# A nanobody against a Gracilibacillus DUF3055 family protein

A phenylalanine projects from a helix of the target, a DUF3055 family protein from Gracilibacillus, placing an aromatic ring beside a run of acidic side chains.

Target sequence: MEHNKPEYLLDNNEESSTRFISFKGDTERFDLAIISSKSLKNDFLVMDLNSNKYSKVNAATIDKANYLEHAFQYNEMEAEDFRFYVRPLLNEN

Starting nanobody: QVQLVESGGGSVQAGGSLRLSCVASGDTSSIYSIGWFRQAPGKEREGVAALRADTGTAYYADSVKGRFTVSLDNAKNTVYLQMNSLKPEDTALYYCAARAWVRDSSGRLYPYIYWGQGTQVTVSA

A model of the two together, with the target as the first chain:
């Protein structure tokens, strides 16, 4: 038994799946990393690799007014581009 | 399949107006959004304005907000782009485009874009 082990509130190590996609939006390309894992449950952690912004996204929040615009600092066209390309991927297991 | 036919392009002086039309035909039930893109010489194609098929909500590029209006006539399956206060910078080939989710042979949905042939808009100073 280790008596000097650091005390964490949580220390969990798990495998995750990362899907990289690129697509052409209104005037520039999107490069996204879409991460899933057991701890994320029904959420996907999506990172915009060009801006380094990220957020949790799921089938409900992706369509929520202003959610993507706020989380990723997207304009209207960019948010709809994201919805169009990303939504089909959220229901794949 | 979806087919799109544009019309209404032409030449106008700055400050003028034009209305573009796009008639959609074929299997339109799969459409996510329908609207307009443009490409000026030496530039990449950019989105201009579109309508969500499910809600009818319009969305616009920042450069055209307040000047352009996209609308739909369901009876004619026609999408319009009303372009007011035109500027020389609006000179471009304008495409009608429909974004759809289509199924492949395995049943997987993928994004697809149907394109019209384009209609030229030229705005002189």
């Amino acid at each position: 038994m280790e008596h000097n082990k650091p005390e964490y509130l949580l220390d969990n190590n798990e495998e995750s799946s990362t899907r990289f996609i690129s697509f052409k939006g209104d005037t520039e390309r999107f490069d996204l990393a879409i991460i899933s894992s057991k701890s994320l449950k029904n959420d996907f952690l999506v990172m915009d690799l060009n801006s380094n912004k990220y957020s949790k996204v799921n089938a409900a929040t992706i369509d929520k007014a202003n959610y993507l615009e706020h989380a990723f600092q997207y304009n209207e066209m960019e948010a709809e581009d994201f919805r169009f390309y990303v939504r089909p991927l959220l229901n794949e297991n | 399949q979806v087919q799109l036919v544009e019309s209404g392009g032409g030449s106008v002086q700055a400050g003028g107006s034009l209305r573009l039309s796009c008639v959609a035909s074929g299997d339109t039930s799969s459409i996510y959004s329908i609207g307009w893109f443009r490409q000026a010489p030496g530039k990449e194609r950019e989105g201009v304005a579109a309508l969500r098929a499910d809600t009818g909500t319009a969305y616009y590029a920042d450069s055209v907000k307040g000047r352009f209006t996209v609308s739909l006539d369901n009876a004619k399956n026609t999408v319009y782009l009303q372009m007011n206060s035109l500027k020389p910078e609006d000179t471009a080939l304008y495409y009608c485009a429909a974004r759809a989710w289509v199924r492949d042979s395995s049943g997987r949905l993928y994004p697809y874009i149907y394109w019209g042939q384009g209609t030229q808009v030229t705005v002189s100073a």

Every structure and outcome here comes from computational prediction, with nothing measured in an assay. Numbering is sequential along each chain and follows no antibody scheme.

That ring is target Phe84, initially surrounded by binder Tyr32 in CDR1 and Arg99, Trp101, Pro111 and Ile113 in CDR3. The binder's CDR2 faces target Glu76, Met77 and Glu80. Each variant is made from, and compared with, the incumbent, the best design so far.

## R52N and P111F

R52N with P111F scores far below the starting design. In the incumbent, binder Arg52 forms a salt bridge with target Glu80, and Pro111 rests against target Phe84 and Tyr85. Asparagine removes the charge and phenylalanine adds bulk. Either could hurt, but the variant cannot be placed reliably on the target.

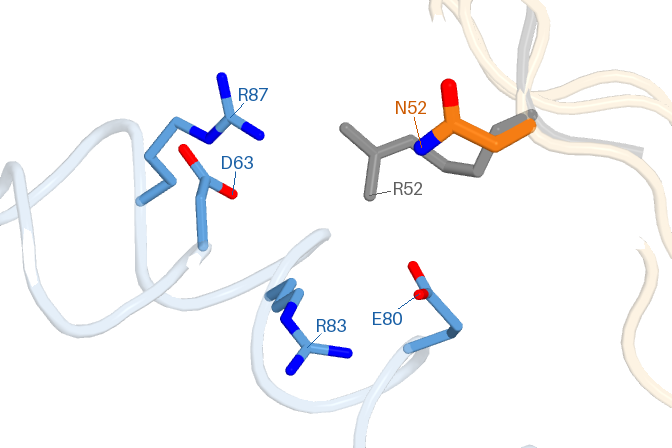
R52N overlaid on the incumbent's pose near target Glu80, Arg83 and Arg87, with the old side chain gray, the new one orange and target residues blue. Throughout, dashed lines are the polar contacts of just the one model drawn; the text follows the consensus of the predictions, so the two can differ.

## P111G and I113L

The P111G and I113L variant also scores far below the incumbent. Both original CDR3 residues touch target Phe84, and their replacements' contacts are uncertain. Glycine may loosen a loop that proline restrains, while leucine branches differently from isoleucine.

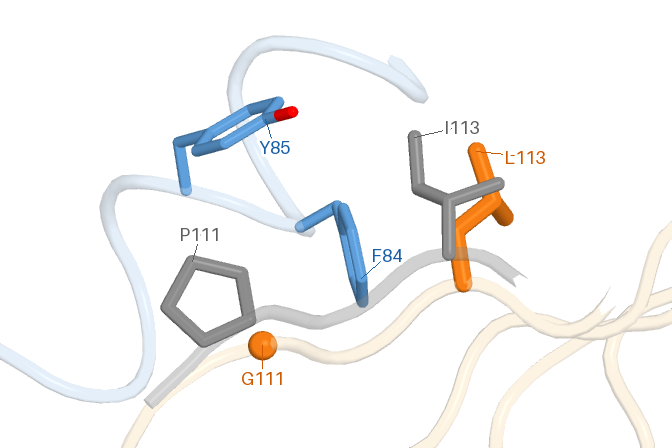
P111G and I113L beside target Phe84 and Tyr85.

## R52K and W101V

Pairing R52K with W101V gives a score far below the incumbent's. Binder Trp101 hydrogen-bonds to the backbone of target Phe84 and covers Phe84, Arg87 and Pro88. Valine offers neither that span nor a side-chain donor, whereas lysine at least keeps the charge facing target Glu80. The tryptophan loss is a plausible cause, though no dependable pose supports this.

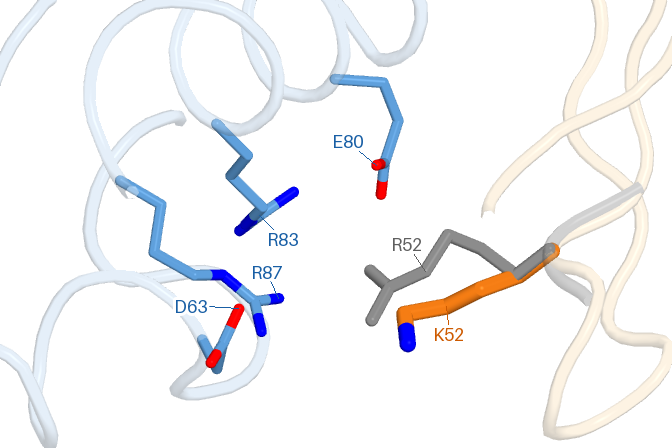
R52K on the incumbent's pose, near target Glu80, Arg83 and Arg87.

## Y59F and P111R

With Y59F and P111R, the design scores far below the incumbent. Binder Tyr59 in CDR2 lies along target Glu76, Met77 and Glu80, and loses only its hydroxyl. Arginine brings a long, charged chain where proline meets two target rings, probably a poor fit, although the new arrangement is unresolved.

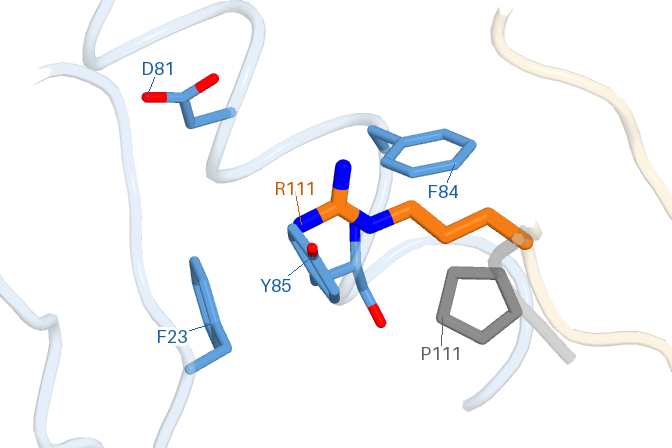
P111R on the incumbent's pose, near target Asp81, Phe84 and Tyr85.

## Y32W, R52S and Y59F

Together, Y32W, R52S and Y59F score far below the incumbent. Binder Trp32 touches target Glu80, Arg83 and Phe84 but lacks tyrosine's hydrogen bond to Glu80. Ser52 gives up the salt bridge to that same glutamate, and Phe59 loses target Met77. Extra ring surface apparently cannot make up for these losses.

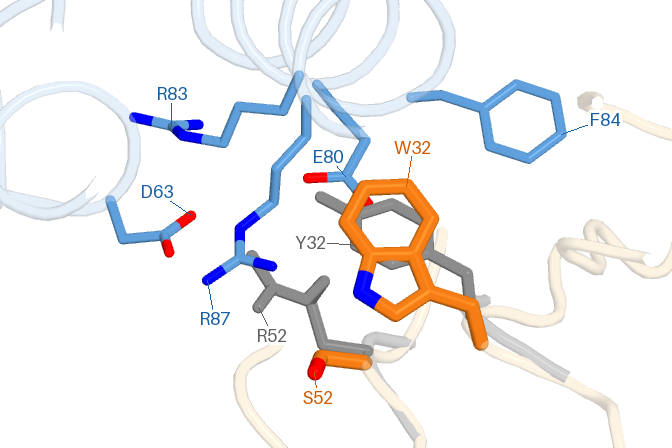
Y32W and R52S around target Glu80, Arg83, Phe84 and Arg87.

## R99K and Y112K

R99K with Y112K scores above the incumbent, and both mutations carry forward. Binder Lys99 keeps arginine's salt bridge to target Asp81 and its contact with Phe84, and adds a bridge to Asp26 in a target loop. Position 112 only grazes Phe84 before and after. The extra bridge may help, as may added positive charge near an acidic surface, but the two are not separated.

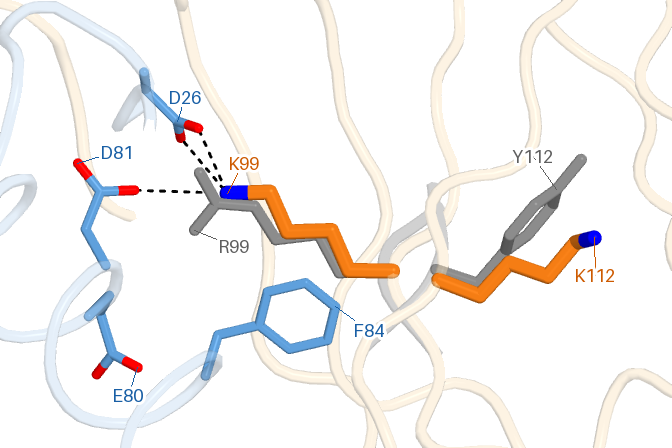
R99K and Y112K with target Asp26, Glu80, Asp81 and Phe84.

## T28I, S33T and I34L

The combination of T28I, S33T and I34L scores above the incumbent and replaces it. None of these CDR1 positions holds a lasting target contact before or after, and binder Tyr60 loses a backbone hydrogen bond to target Glu76. The contacts do not explain the gain; an effect on loop shape is one possibility.

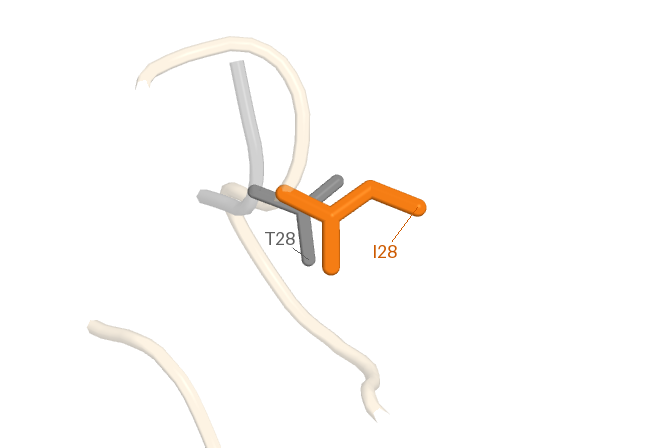
T28I, with no target residue near enough to draw.

## Y32K, R108H and K112E

Y32K, R108H and K112E put the score far below the new incumbent's. Binder Lys32 loses the hydrogen bond to target Glu80 and, despite its charge, forms no stable replacement. Positions 108 and 112 still only brush target Glu92 and Phe84, respectively. The lost bond or the charge reversal at 112 may outweigh a new contact between binder Leu109 and target Pro88.

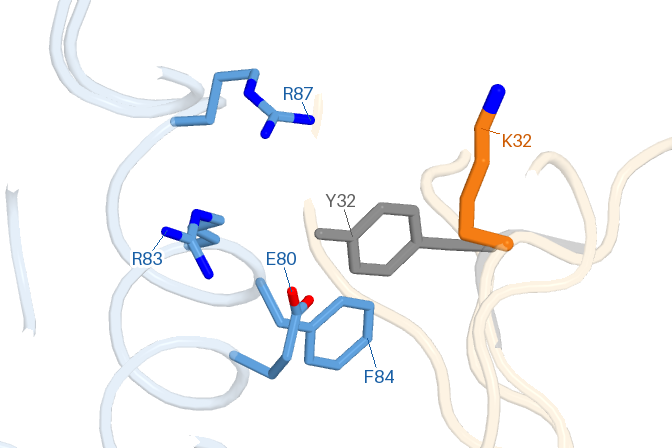
Y32K near target Glu80, Arg83, Phe84 and Arg87.

## P111I and I113Y

P111I plus I113Y scores far below the incumbent. Both mutations enlarge binder side chains that already meet target Phe84. Crowding is a reasonable guess, but there is no trustworthy pose to check it against.

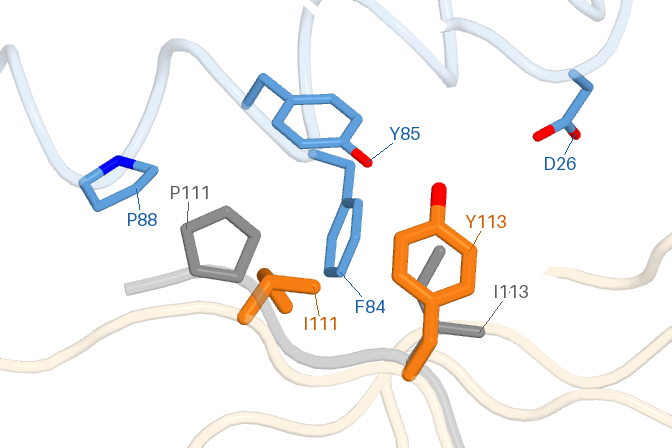
P111I and I113Y on the incumbent's pose, beside target Phe84, Tyr85 and Pro88.

## K99R, K112E and I113K

The variant carrying K99R, K112E and I113K scores far below the incumbent. Binder Arg99 bridges both target Asp26 and Asp81 here, so that double bridge is not unique to lysine. Lys113 stays against target Phe84 and adds a salt bridge to Asp26 and a hydrogen bond to Tyr85, while Glu112 remains marginal.

However, binder Gly47 in the framework loses the backbone-to-backbone hydrogen bond it makes with target Asp26 in the incumbent. That loss, the negative charge at 112 or the cost of partly burying lysine could offset the new bonds.

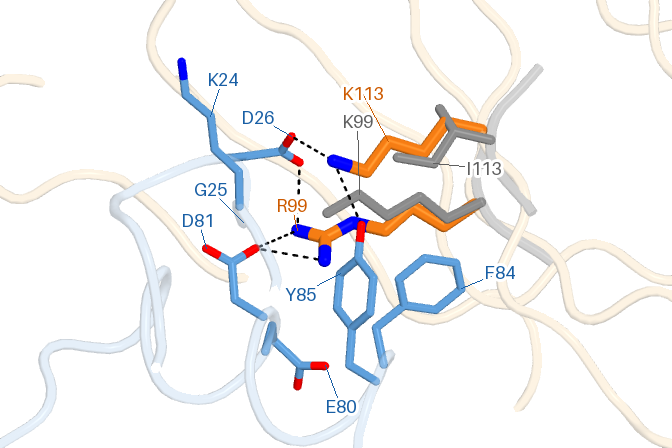
K99R and I113K among target Asp26, Asp81, Phe84 and Tyr85.

## P111A and I113K

P111A with I113K scores below the incumbent. Binder Ala111 preserves the contacts with target Phe84 and Tyr85, and Lys113 keeps Phe84 while hydrogen-bonding to Tyr85. The contacts alone do not account for the drop, which may reflect lost rigidity or a charge beside the rings.

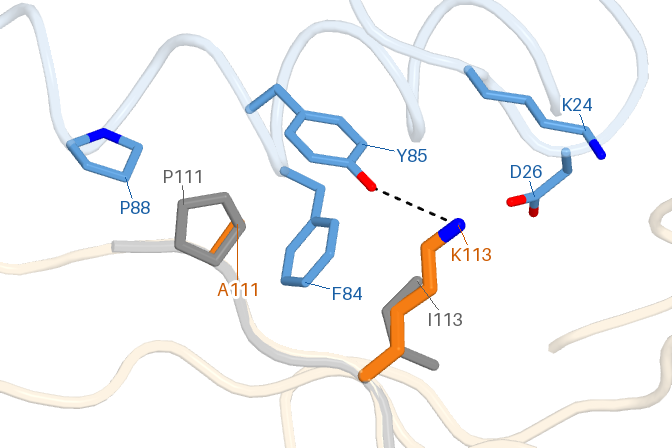
P111A and I113K near target Asp26, Phe84 and Tyr85.

## Y32M, R52G and L109I

Combining Y32M, R52G and L109I leaves the score far below the incumbent's. The first two mutations remove the groups that bond to target Glu80, while binder Leu109 only skims target Pro88. Losing both polar partners seems the likelier cause, though the variant's placement is uncertain.

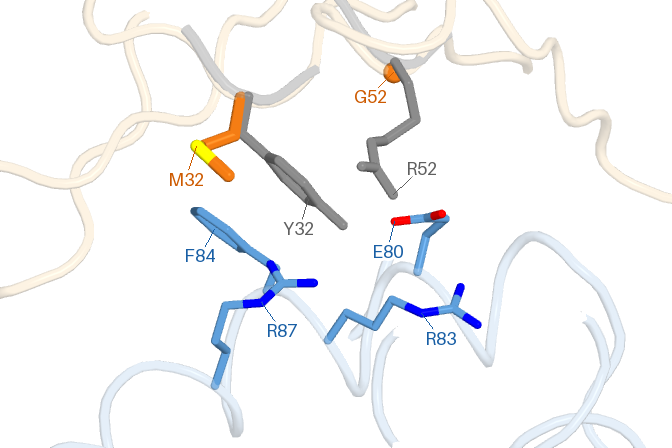
Y32M and R52G on the incumbent's pose, near target Glu80, Arg83 and Phe84.

## K99P and P111D

K99P and P111D together score far below the incumbent. Proline cannot supply binder Lys99's bridges to target Asp26 and Asp81, and aspartate puts a charge where Pro111 meets target Phe84 and Tyr85. Both look unfavorable, but no reliable complex emerges.

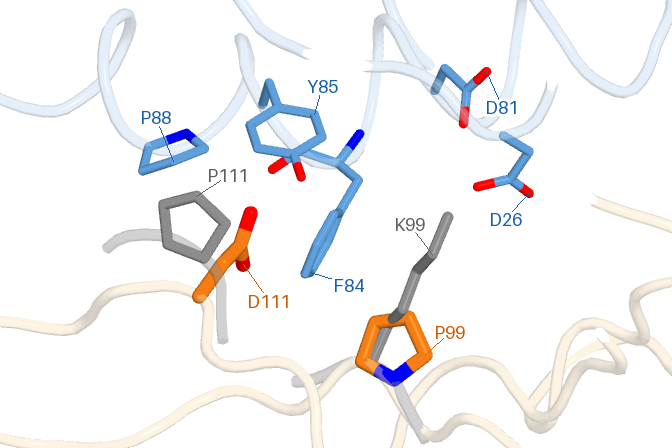
K99P and P111D on the incumbent's pose, with target Asp26, Asp81, Phe84 and Tyr85.

## Y32M and Y59F

With Y32M and Y59F, the score falls far below the incumbent's. Binder Met32 loses the hydrogen bond to target Glu80, and Phe59 again keeps target Glu76 and Glu80 but loses Met77. Either tyrosine may matter, since neither is changed alone.

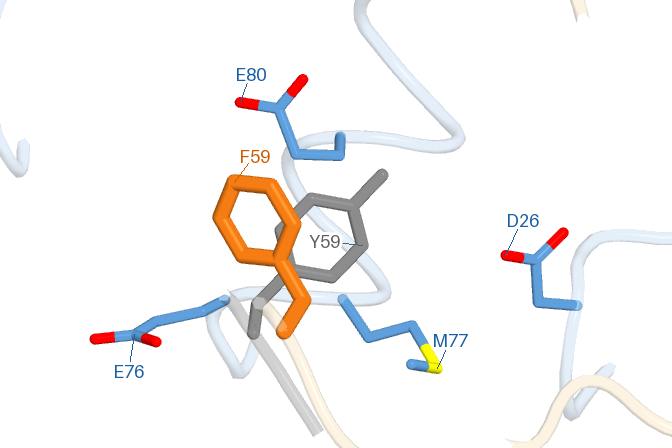
Y59F beside target Glu76, Met77 and Glu80.

## R52P and R108F

The R52P and R108F variant scores far below the incumbent. Proline removes the charge paired with target Glu80 and may distort CDR2, whereas binder Arg108 has only a glancing contact with target Glu92 to lose. No convincing pose shows where the new side chains go.

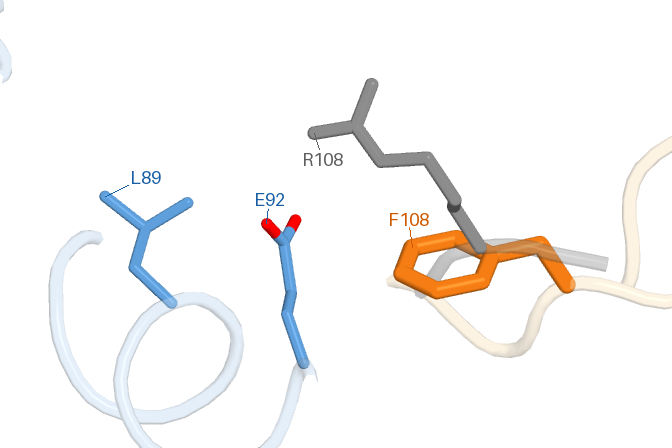
R108F on the incumbent's pose, near target Leu89 and Glu92.

## L34I, V102R and I113E

L34I, V102R and I113E score far below the incumbent. Binder positions 34 and 102 make no consistent target contact in either form. Glu113 keeps target Phe84 and hydrogen-bonds to Tyr85, and binder Leu109 gains target Pro88. These contacts leave the drop unexplained, although a carboxylate may be costly against a ring on an acidic surface.

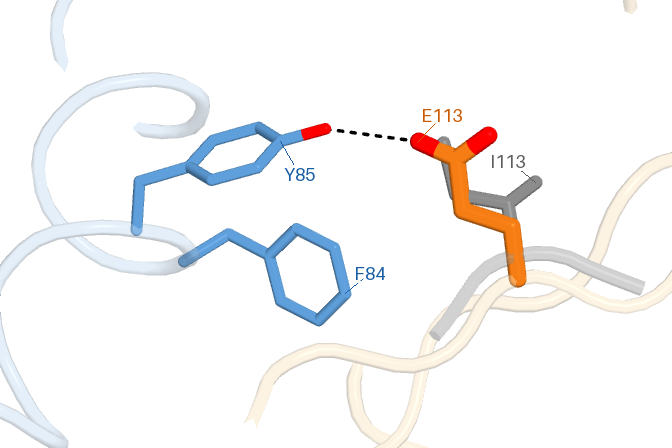
I113E beside target Phe84 and Tyr85.

## What this target wants from a binder

The best design carries T28I, S33T, I34L, R99K and Y112K. It scores far above the start, and its interface is predicted with confidence.

Final sequence: QVQLVESGGGSVQAGGSLRLSCVASGDISSIYTLGWFRQAPGKEREGVAALRADTGTAYYADSVKGRFTVSLDNAKNTVYLQMNSLKPEDTALYYCAAKAWVRDSSGRLYPKIYWGQGTQVTVSA

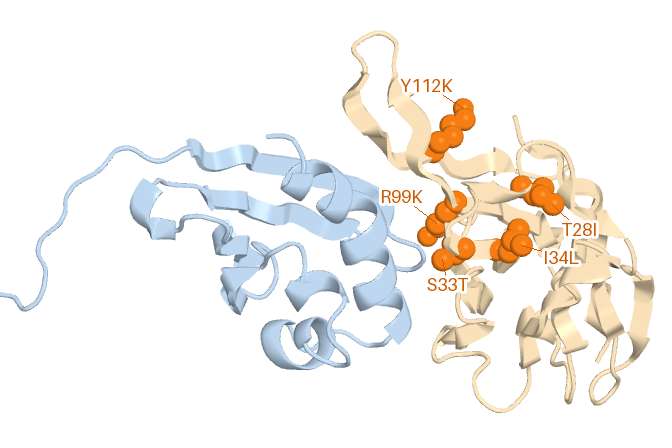
The final complex, with the target pale blue, the binder pale orange and side chains that differ from the start as orange spheres.

The predictions favor a largely nonpolar CDR3 surface around target Phe84: a broad ring with a hydrogen-bond donor at binder Trp101, compact Pro111 and aliphatic Ile113. For the target's acids, they favor binder Tyr32 and Arg52 at Glu80, Tyr59 along Glu76 and neighboring Met77, and a positive residue at 99 between Asp26 and Asp81. The framework also meets target Asp26, through Phe37 and the Gly47 backbone. Lys112 and the CDR1 mutations accompany gains despite little or no direct contact.

Because mutations always come in groups, these preferences are inferences. The predictions argue against stripping target Glu80 of its partners, shrinking binder Trp101, replacing Pro111, making 112 acidic or putting either charge at 113, even when that adds a hydrogen bond.